# Nanobody design against an archaeal histone-domain protein

The target is a transcription factor CBF/NF-Y/archaeal histone domain-containing protein from Thermoproteaceae.

Target sequence: MFLDLGRNYFVELKNRFKALSWSSLVMPEIPLAPVDRIFKKAGAERVGEDAVQALRDILESIAYDLANRSIEMSKHANRKTITAEDVRAVVRIIRCVPLSV

Starting nanobody, numbered sequentially: QVQLVESGGGLVQPGGSLRLSCAASGFPIRYYNMAWFRQAPGKEREGVSWLNNLASTTTYVDSVKDRFTISRHNANNTVYLQMNMLKPEDTAIYYCAAQSVLFTSRSAESYDYWGQGTQVTVSS

Predicted starting complex, target first:
């Protein structure tokens, strides 16, 4: 979501505050250039912009889910700091849960 | 606080149209699989339409195919269900639901977040 209020007419007085809060949660975080480089390291000669955007979006969605699960791991351990062990533990749990098509 | 709020239900004549909205707060829907379910009186909750985030695909139960369209508007954190050519058998409470992108099951048990539902009634 853009923070430029001139482009978004859905902003009402109350909804402006809501929209600003939501924009920090919905904006992409991962830059496209590193994702393009990953394609190139994997052997791609040419990569469409739409492919780079698609991979970025997929990576962000997976990262967000893993982050939420890692937060739950730290909370269960009564800790405020998420550790690498929390992230690795989440990955081990997911590998044991059957994923359907 | 995570919340899904459905709106846009109501009474409509057979052959009519409705557009349901599902506004999400507390989480960005762009990172989730989204779906619509419905429950008619005395029946089990059934899936209606599914939006798979990772595959960027939509799926529909056969009875609503070509009549219903699920869509997502990430900028306003809202999912829609456009319902056309409505029939009396479409009468139900409609629920919006969200699921981790790591799960691709279409069953209701795999969905973590649920709205409270909006009533759709199709009658002459």
């Amino acid at each position: 979501m853009f923070l430029d209020l001139g482009r978004n007419y859905f902003v009402e007085l109350k909804n402006r505050f809501k929209a600003l809060s939501w924009s920090s949660l919905v904006m992409p975080e991962i830059p496209l250039a590193p994702v393009d480089r990953i394609f190139k390291k994997a052997g791609a000669e040419r990569v469409g912009e739409d492919a780079v955007q698609a991979l970025r979006d997929i990576l962000e969605s997976i990262a967000y889910d893993l982050a939420n699960r890692s937060i739950e791991m730290s909370k269960h351990a009564n800790r405020k700091t998420i550790t690498a062990e929390d992230v690795r533990a989440v990955v081990r749990i997911i590998r044991c849960v059957p994923l359907s098509v | 606080q995570v919340q899904l709020v459905e709106s846009g239900g109501g009474l409509v004549q057979p052959g009519g149209s409705l557009r349901l909205s599902c506004a999400a707060s507390g989480f960005p829907i762009r990172y989730y699989n989204m779906a619509w379910f419905r429950q008619a009186p005395g029946k089990e909750r059934e899936g209606v339409s599914w939006l798979n985030n990772l595959a960027s695909t939509t799926t529909y139960v056969d009875s609503v195919k070509d009549r219903f369209t699920i869509s997502r508007h990430n900028a306003n954190n809202t999912v829609y269900l456009q319902m056309n050519m409505l029939k009396p058998e479409d009468t139900a409470i409609y629920y919006c639901a969200a699921q981790s992108v790591l799960f691709t099951s279409r069953s209701a048990e795999s969905y973590d977040y649920w709205g409270q539902g909006t009533q759709v009634t199709v009658s002459s």

All structures and binding effects here are computed, not measured, and may be mistaken.

## 1. Y31M

Problem: How does Y31M, in CDR1, fare against the starting design?

Solution: It is predicted to fare worse. Tyrosine hydrogen-bonds to target E60 and rests against E60, S61 and Y64. Methionine, lacking both ring and hydroxyl, yields no reliable pose.

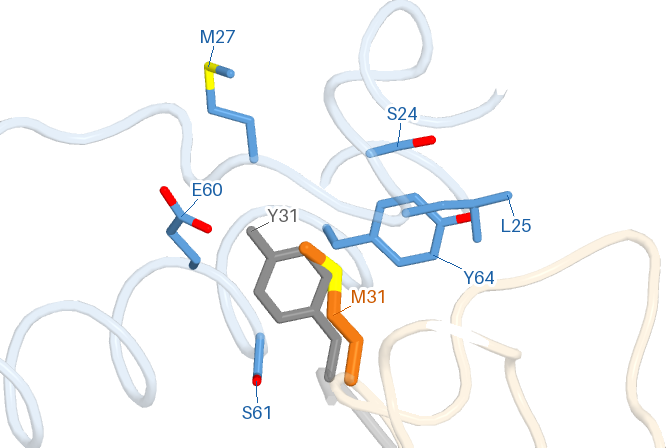
Y31M near target E60 and Y64, with the old side chain gray, the new orange and target residues blue. Each close-up shows one of several predicted models, with close polar atoms joined by dashes; only those that persist from model to model count as bonds in the text.

## 2. Y31W

Problem: Does Y31W help, hurt or make no difference?

Solution: It hurts in the prediction, leaving the pose uncertain. Tryptophan is aromatic too, but may be unable to reproduce tyrosine's fit and bond to target E60.

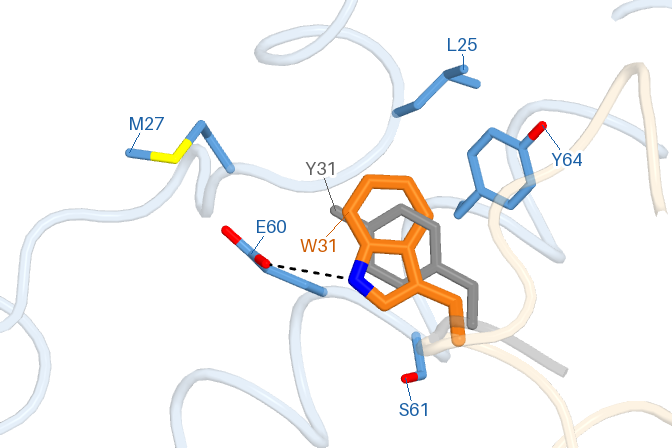
Y31W near target E60, S61 and Y64.

## 3. S100R+V101T

Problem: Does S100R+V101T, in CDR3, impair binding?

Solution: No, predicted binding improves, making this the working design. Binder S100 hydrogen-bonded to target D65 and R69. Arginine instead bonds to N68 and forms a salt bridge with E72, despite lying against positive R69.

Threonine keeps valine's contact with target S61, and the backbones of binder T101 and L102 now bond to D65. These gains plausibly outweigh lost contacts at binder S25 and Y32, though neither change is tested alone.

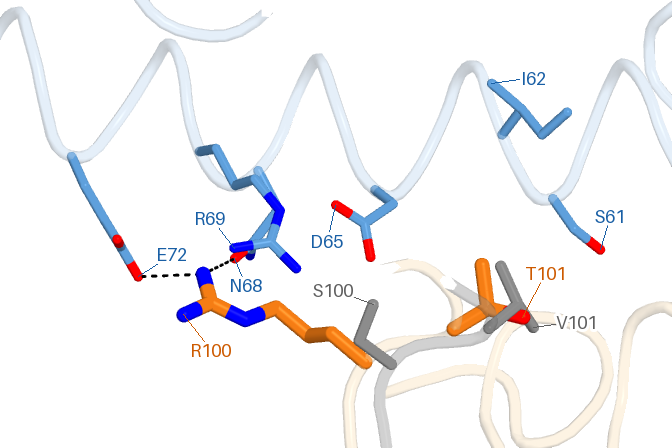
S100R+V101T near target D65, N68, R69 and E72.

## 4. Y31F+F103W

Problem: How does Y31F+F103W compare with the working design?

Solution: It is predicted to do worse. Phenylalanine preserves tyrosine's packing but cannot hydrogen-bond to target E60, and binder R30 loses its salt bridge to D57. CDR3 position 103 only grazes target R69 either way, so the missing hydroxyl is the likelier cause.

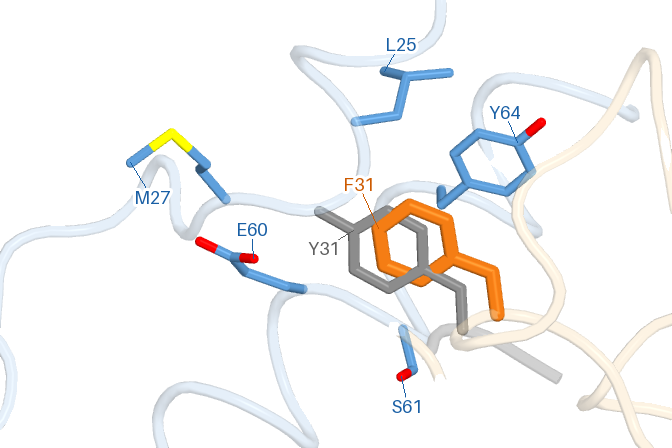
Y31F near target E60, S61 and Y64.

## 5. P28W+R100I

Problem: Is P28W+R100I helpful, harmful or neutral?

Solution: It is very harmful in the model, with no dependable pose. Bulky tryptophan replaces a CDR1 proline nestled against target L25, V26 and Y64, while isoleucine cannot pair with E72. Either could be responsible.

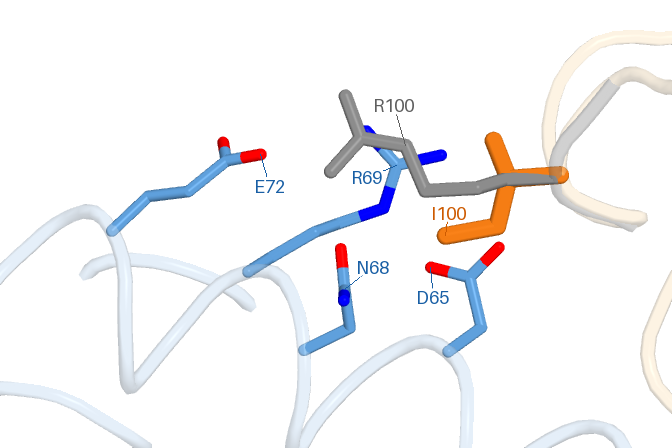
R100I, laid onto the earlier design's pose, near target N68, R69 and E72.

## 6. L54Y+L102I

Problem: Does L54Y+L102I weaken binding?

Solution: Yes, predicted binding is far weaker and the pose unresolved. CDR2's L54 lay against target I58 and I62, and CDR3's L102 against I62, D65 and L66. This largely hydrophobic surface may need leucine's shape at one or both positions.

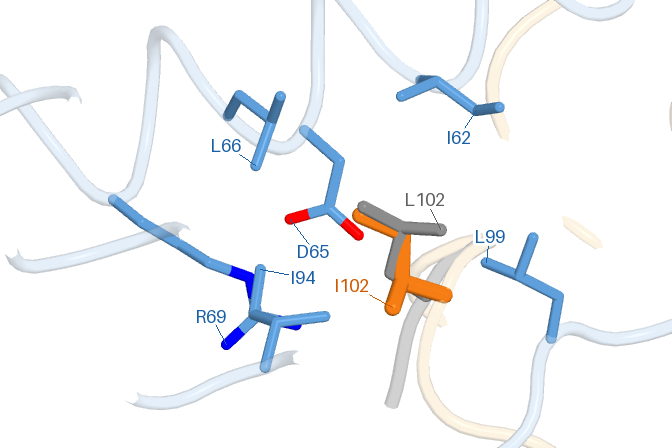
L102I near target I62, D65 and L66.

## 7. F27L+S56G

Problem: How does the mutant F27L+S56G fare?

Solution: It fares better in the prediction and becomes the working design. CDR1 position 27 only brushes target L25, and CDR2 position 56 makes no lasting contact, before or after. Binder R30 gains a backbone hydrogen bond to S61, but the contacts offer little further explanation.

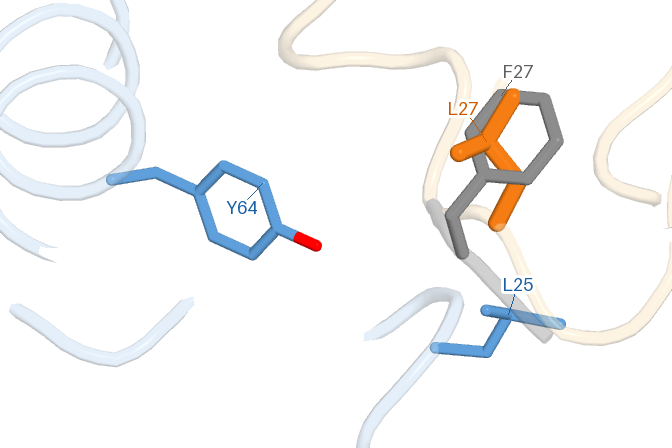
F27L near target L25 and Y64.

## 8. R100S+T101I

Problem: How would you rate R100S+T101I?

Solution: It hurts predicted binding badly, and no trustworthy pose emerges. Restoring serine removes the salt bridge to target E72, while the larger isoleucine may crowd S61 and D65, where threonine sat.

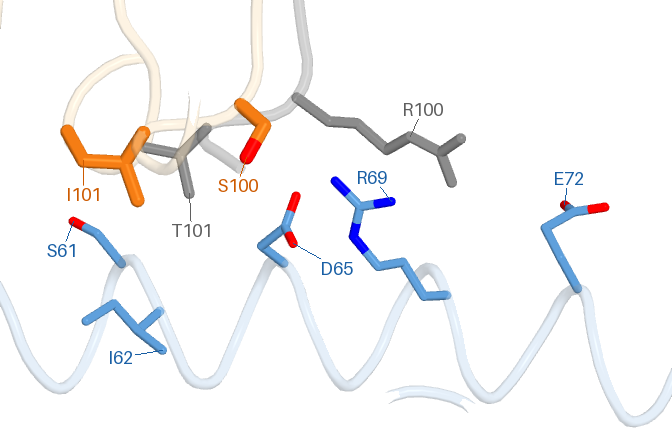
R100S+T101I near target S61, D65 and E72.

## 9. G26S+R30S

Problem: Does G26S+R30S, in CDR1, impair binding?

Solution: Yes, predicted binding suffers. Binder R30 bonded to the target's V26 backbone, touched its P28 and paired with D57. Serine, short and uncharged, merely grazes S61. Position 26 loses only a faint contact with target L25, so suspicion falls on R30S.

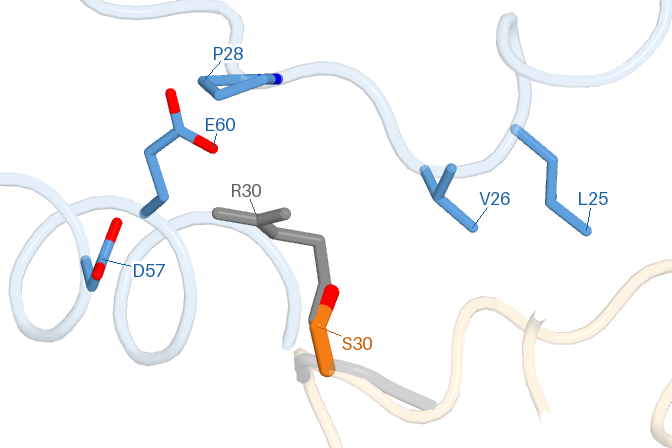
R30S near target V26, P28 and D57.

## 10. Y31N+T104L

Problem: How does Y31N+T104L measure up?

Solution: It is predicted to be far worse, without a credible pose. Asparagine can hydrogen-bond but lacks the ring that lay against target Y64. CDR3's T104 hardly touched target S100, though its replacement may contribute.

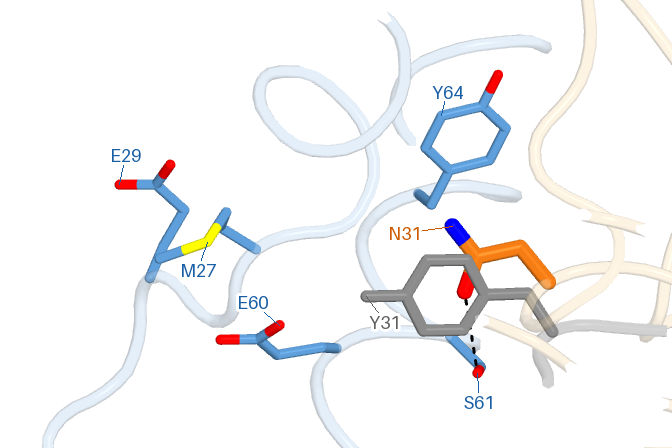
Y31N near target E60, S61 and Y64.

## 11. L27F+R30K

Problem: Is L27F+R30K a gain, a loss or neutral?

Solution: It is a predicted loss. Lysine keeps the positive charge and the bond to the target's V26 backbone, but misses D57, perhaps for want of arginine's broad, branched tip. The restored phenylalanine makes no stable contact and could share the blame.

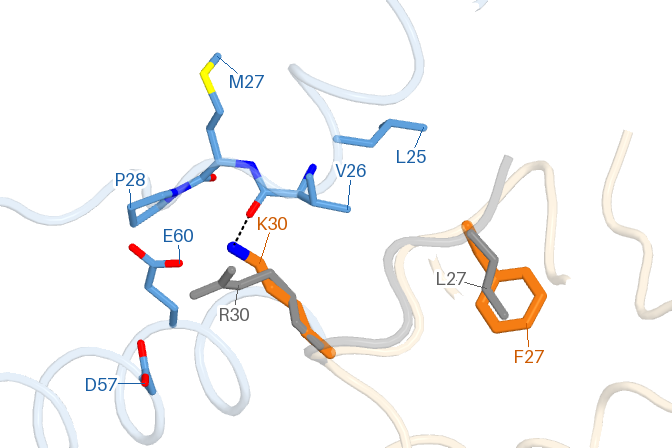
L27F+R30K near target L25, V26 and D57.

## 12. N52Q

Problem: Does N52Q, in CDR2, harm binding?

Solution: No, predicted binding is about the same, and the change is not kept. Neither amide holds a contact with the target. Binder R30's backbone bond to S61 disappears at no evident cost.

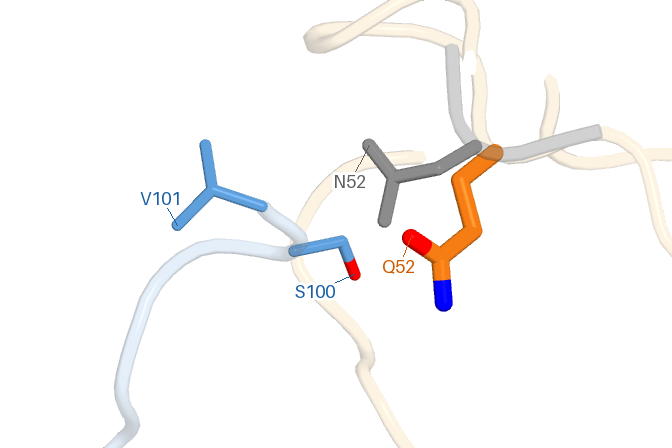
N52Q near target S100 and V101.

## 13. G26S

Problem: How does G26S fare on its own?

Solution: It is predicted to fare better and becomes the working design. Serine, like glycine, only skims target L25, so contacts do not explain the gain. The result does point to R30S as the harmful change in mutant 9.

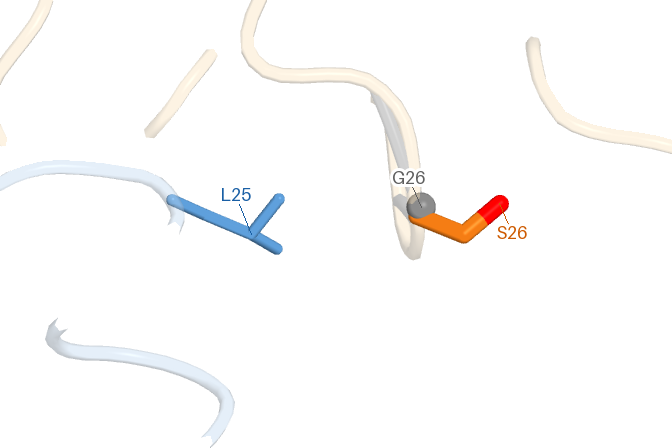
G26S near target L25.

## 14. N52Q+F103Q

Problem: Does N52Q+F103Q help, hurt or do neither?

Solution: It helps in the prediction, and both changes are kept. Position 52 loses a marginal contact with target V101, and position 103 still just brushes R69. Since N52Q was neutral on the previous working design, F103Q probably matters more, perhaps by making an exposed position polar.

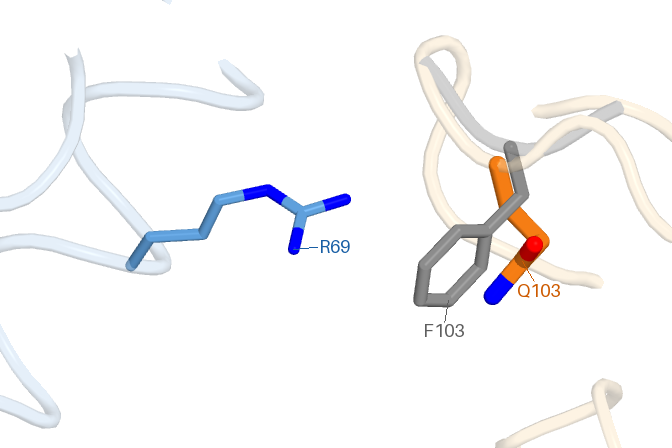
F103Q near target R69.

## 15. L54G+A55Y

Problem: Does L54G+A55Y, in CDR2, impair binding?

Solution: Yes, severely, according to the model. Glycine has no side chain to cover target I58 and I62, and tyrosine, like alanine before it, finds no steady partner. Lost hydrophobic packing is the likely cost.

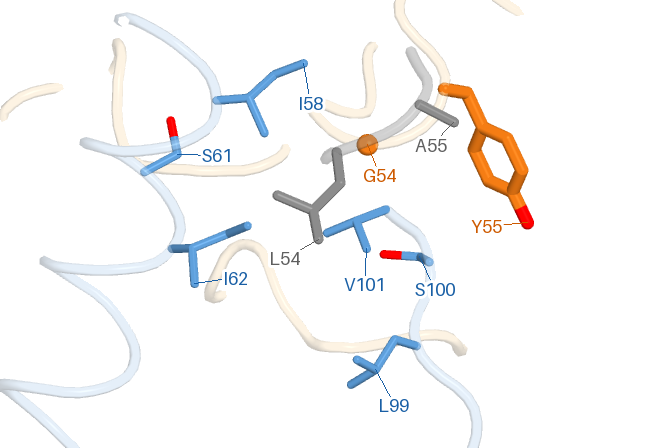
L54G+A55Y near target I58 and I62.

## 16. P28M+Y31K

Problem: How does P28M+Y31K compare?

Solution: It is predicted to fare much worse. Methionine trades proline's contact with target L25 for V26. Lysine forms a salt bridge with E60 but gives up tyrosine's packing on E60 and S61, and binder R30 loses D57. The new charge pair apparently cannot offset these losses.

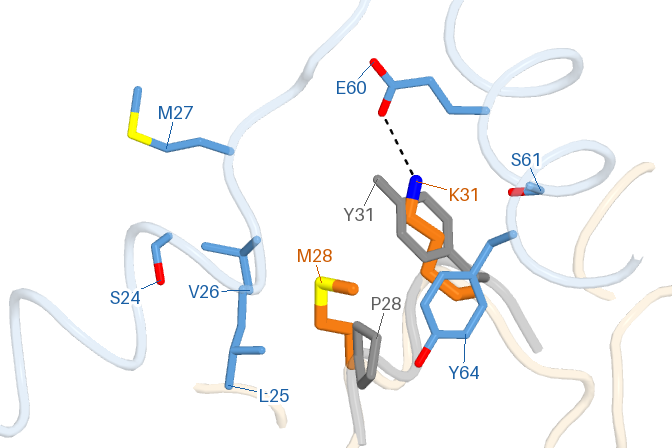
P28M+Y31K near target L25, V26, E60 and Y64.

## 17. Q52P

Problem: What is your verdict on Q52P?

Solution: It hurts predicted binding. Neither residue engages the target steadily, but binder L54 loses contact with I62. Proline restricts the backbone and may shift CDR2.

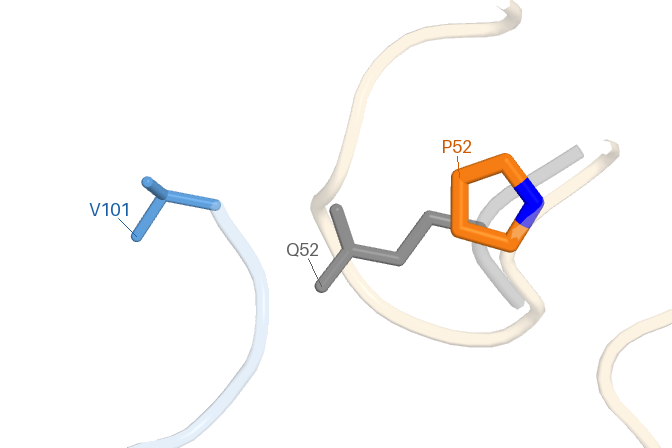
Q52P near target V101.

## 18. R30K+T101V

Problem: Does R30K+T101V weaken binding?

Solution: Yes, predicted binding drops. Lysine bonds to the target backbone at V26 and M27 but again misses D57. Valine retains threonine's contacts with target S61 and D65, making R30K the stronger suspect.

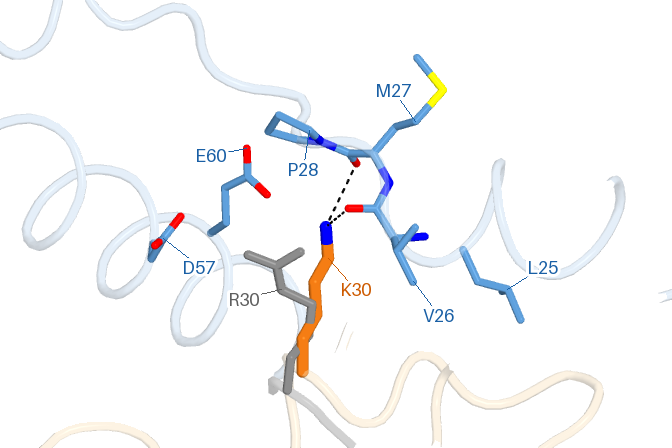
R30K near target V26, M27 and D57.

## 19. S26F+R30S

Problem: How does S26F+R30S fare?

Solution: It fares far worse in the prediction. Serine at 30 forfeits arginine's links to target V26, P28 and D57, leaving a backbone bond to S61. Phenylalanine grazes target W22 instead of L25, and its bulk may add to the damage.

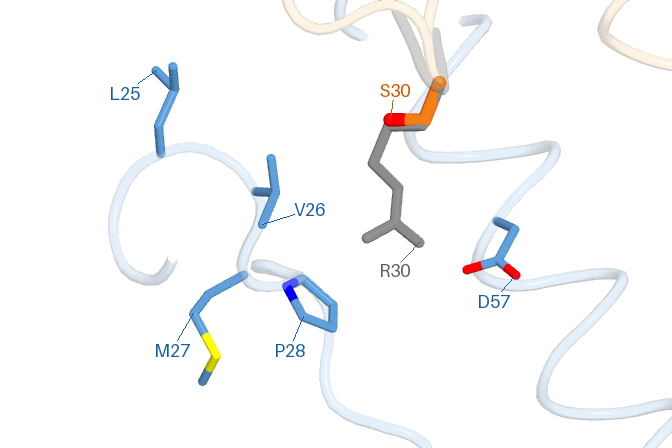
R30S near target V26, P28 and D57.

## What this target wants

The best design is mutant 14, carrying G26S, F27L, N52Q, S56G, S100R, V101T and F103Q. It has a confidently modelled interface and is predicted to bind far better than the start.

Final sequence: QVQLVESGGGLVQPGGSLRLSCAASSLPIRYYNMAWFRQAPGKEREGVSWLQNLAGTTTYVDSVKDRFTISRHNANNTVYLQMNMLKPEDTAIYYCAAQRTLQTSRSAESYDYWGQGTQVTVSS

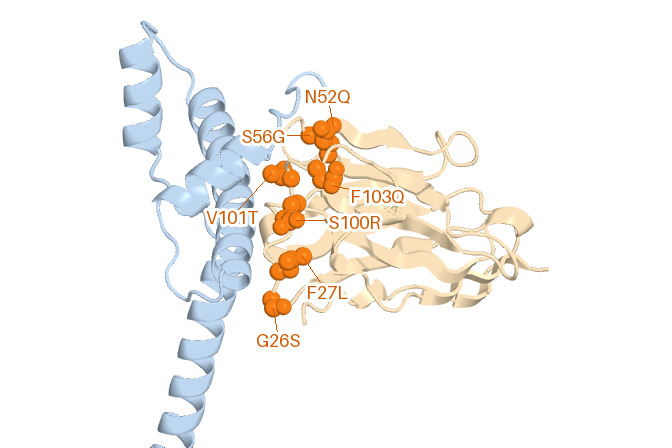
The final complex, with the target pale blue, the binder pale orange and changed side chains as orange spheres.

In CDR1, the predictions favor arginine at 30 to reach target D57 and the V26 backbone, and tyrosine at 31 to combine ring packing with a hydrogen bond to E60. They also favor leucine at 54 over target I58 and I62, and arginine at 100 opposite E72, with T101 and L102 offering backbone bonds to D65. Binder P28 fits against target L25 and Y64. Apart from position 31, this evidence comes from paired changes. Binder Y32, N53 and N77 contact target Y64, S61 and W22 respectively, but are untested.

At the edges, the predictions favor serine at 26 and probably glutamine at 103. They argue against replacing Y31, using lysine or serine at 30, removing the leucines at 54 and 102, and putting proline at 52.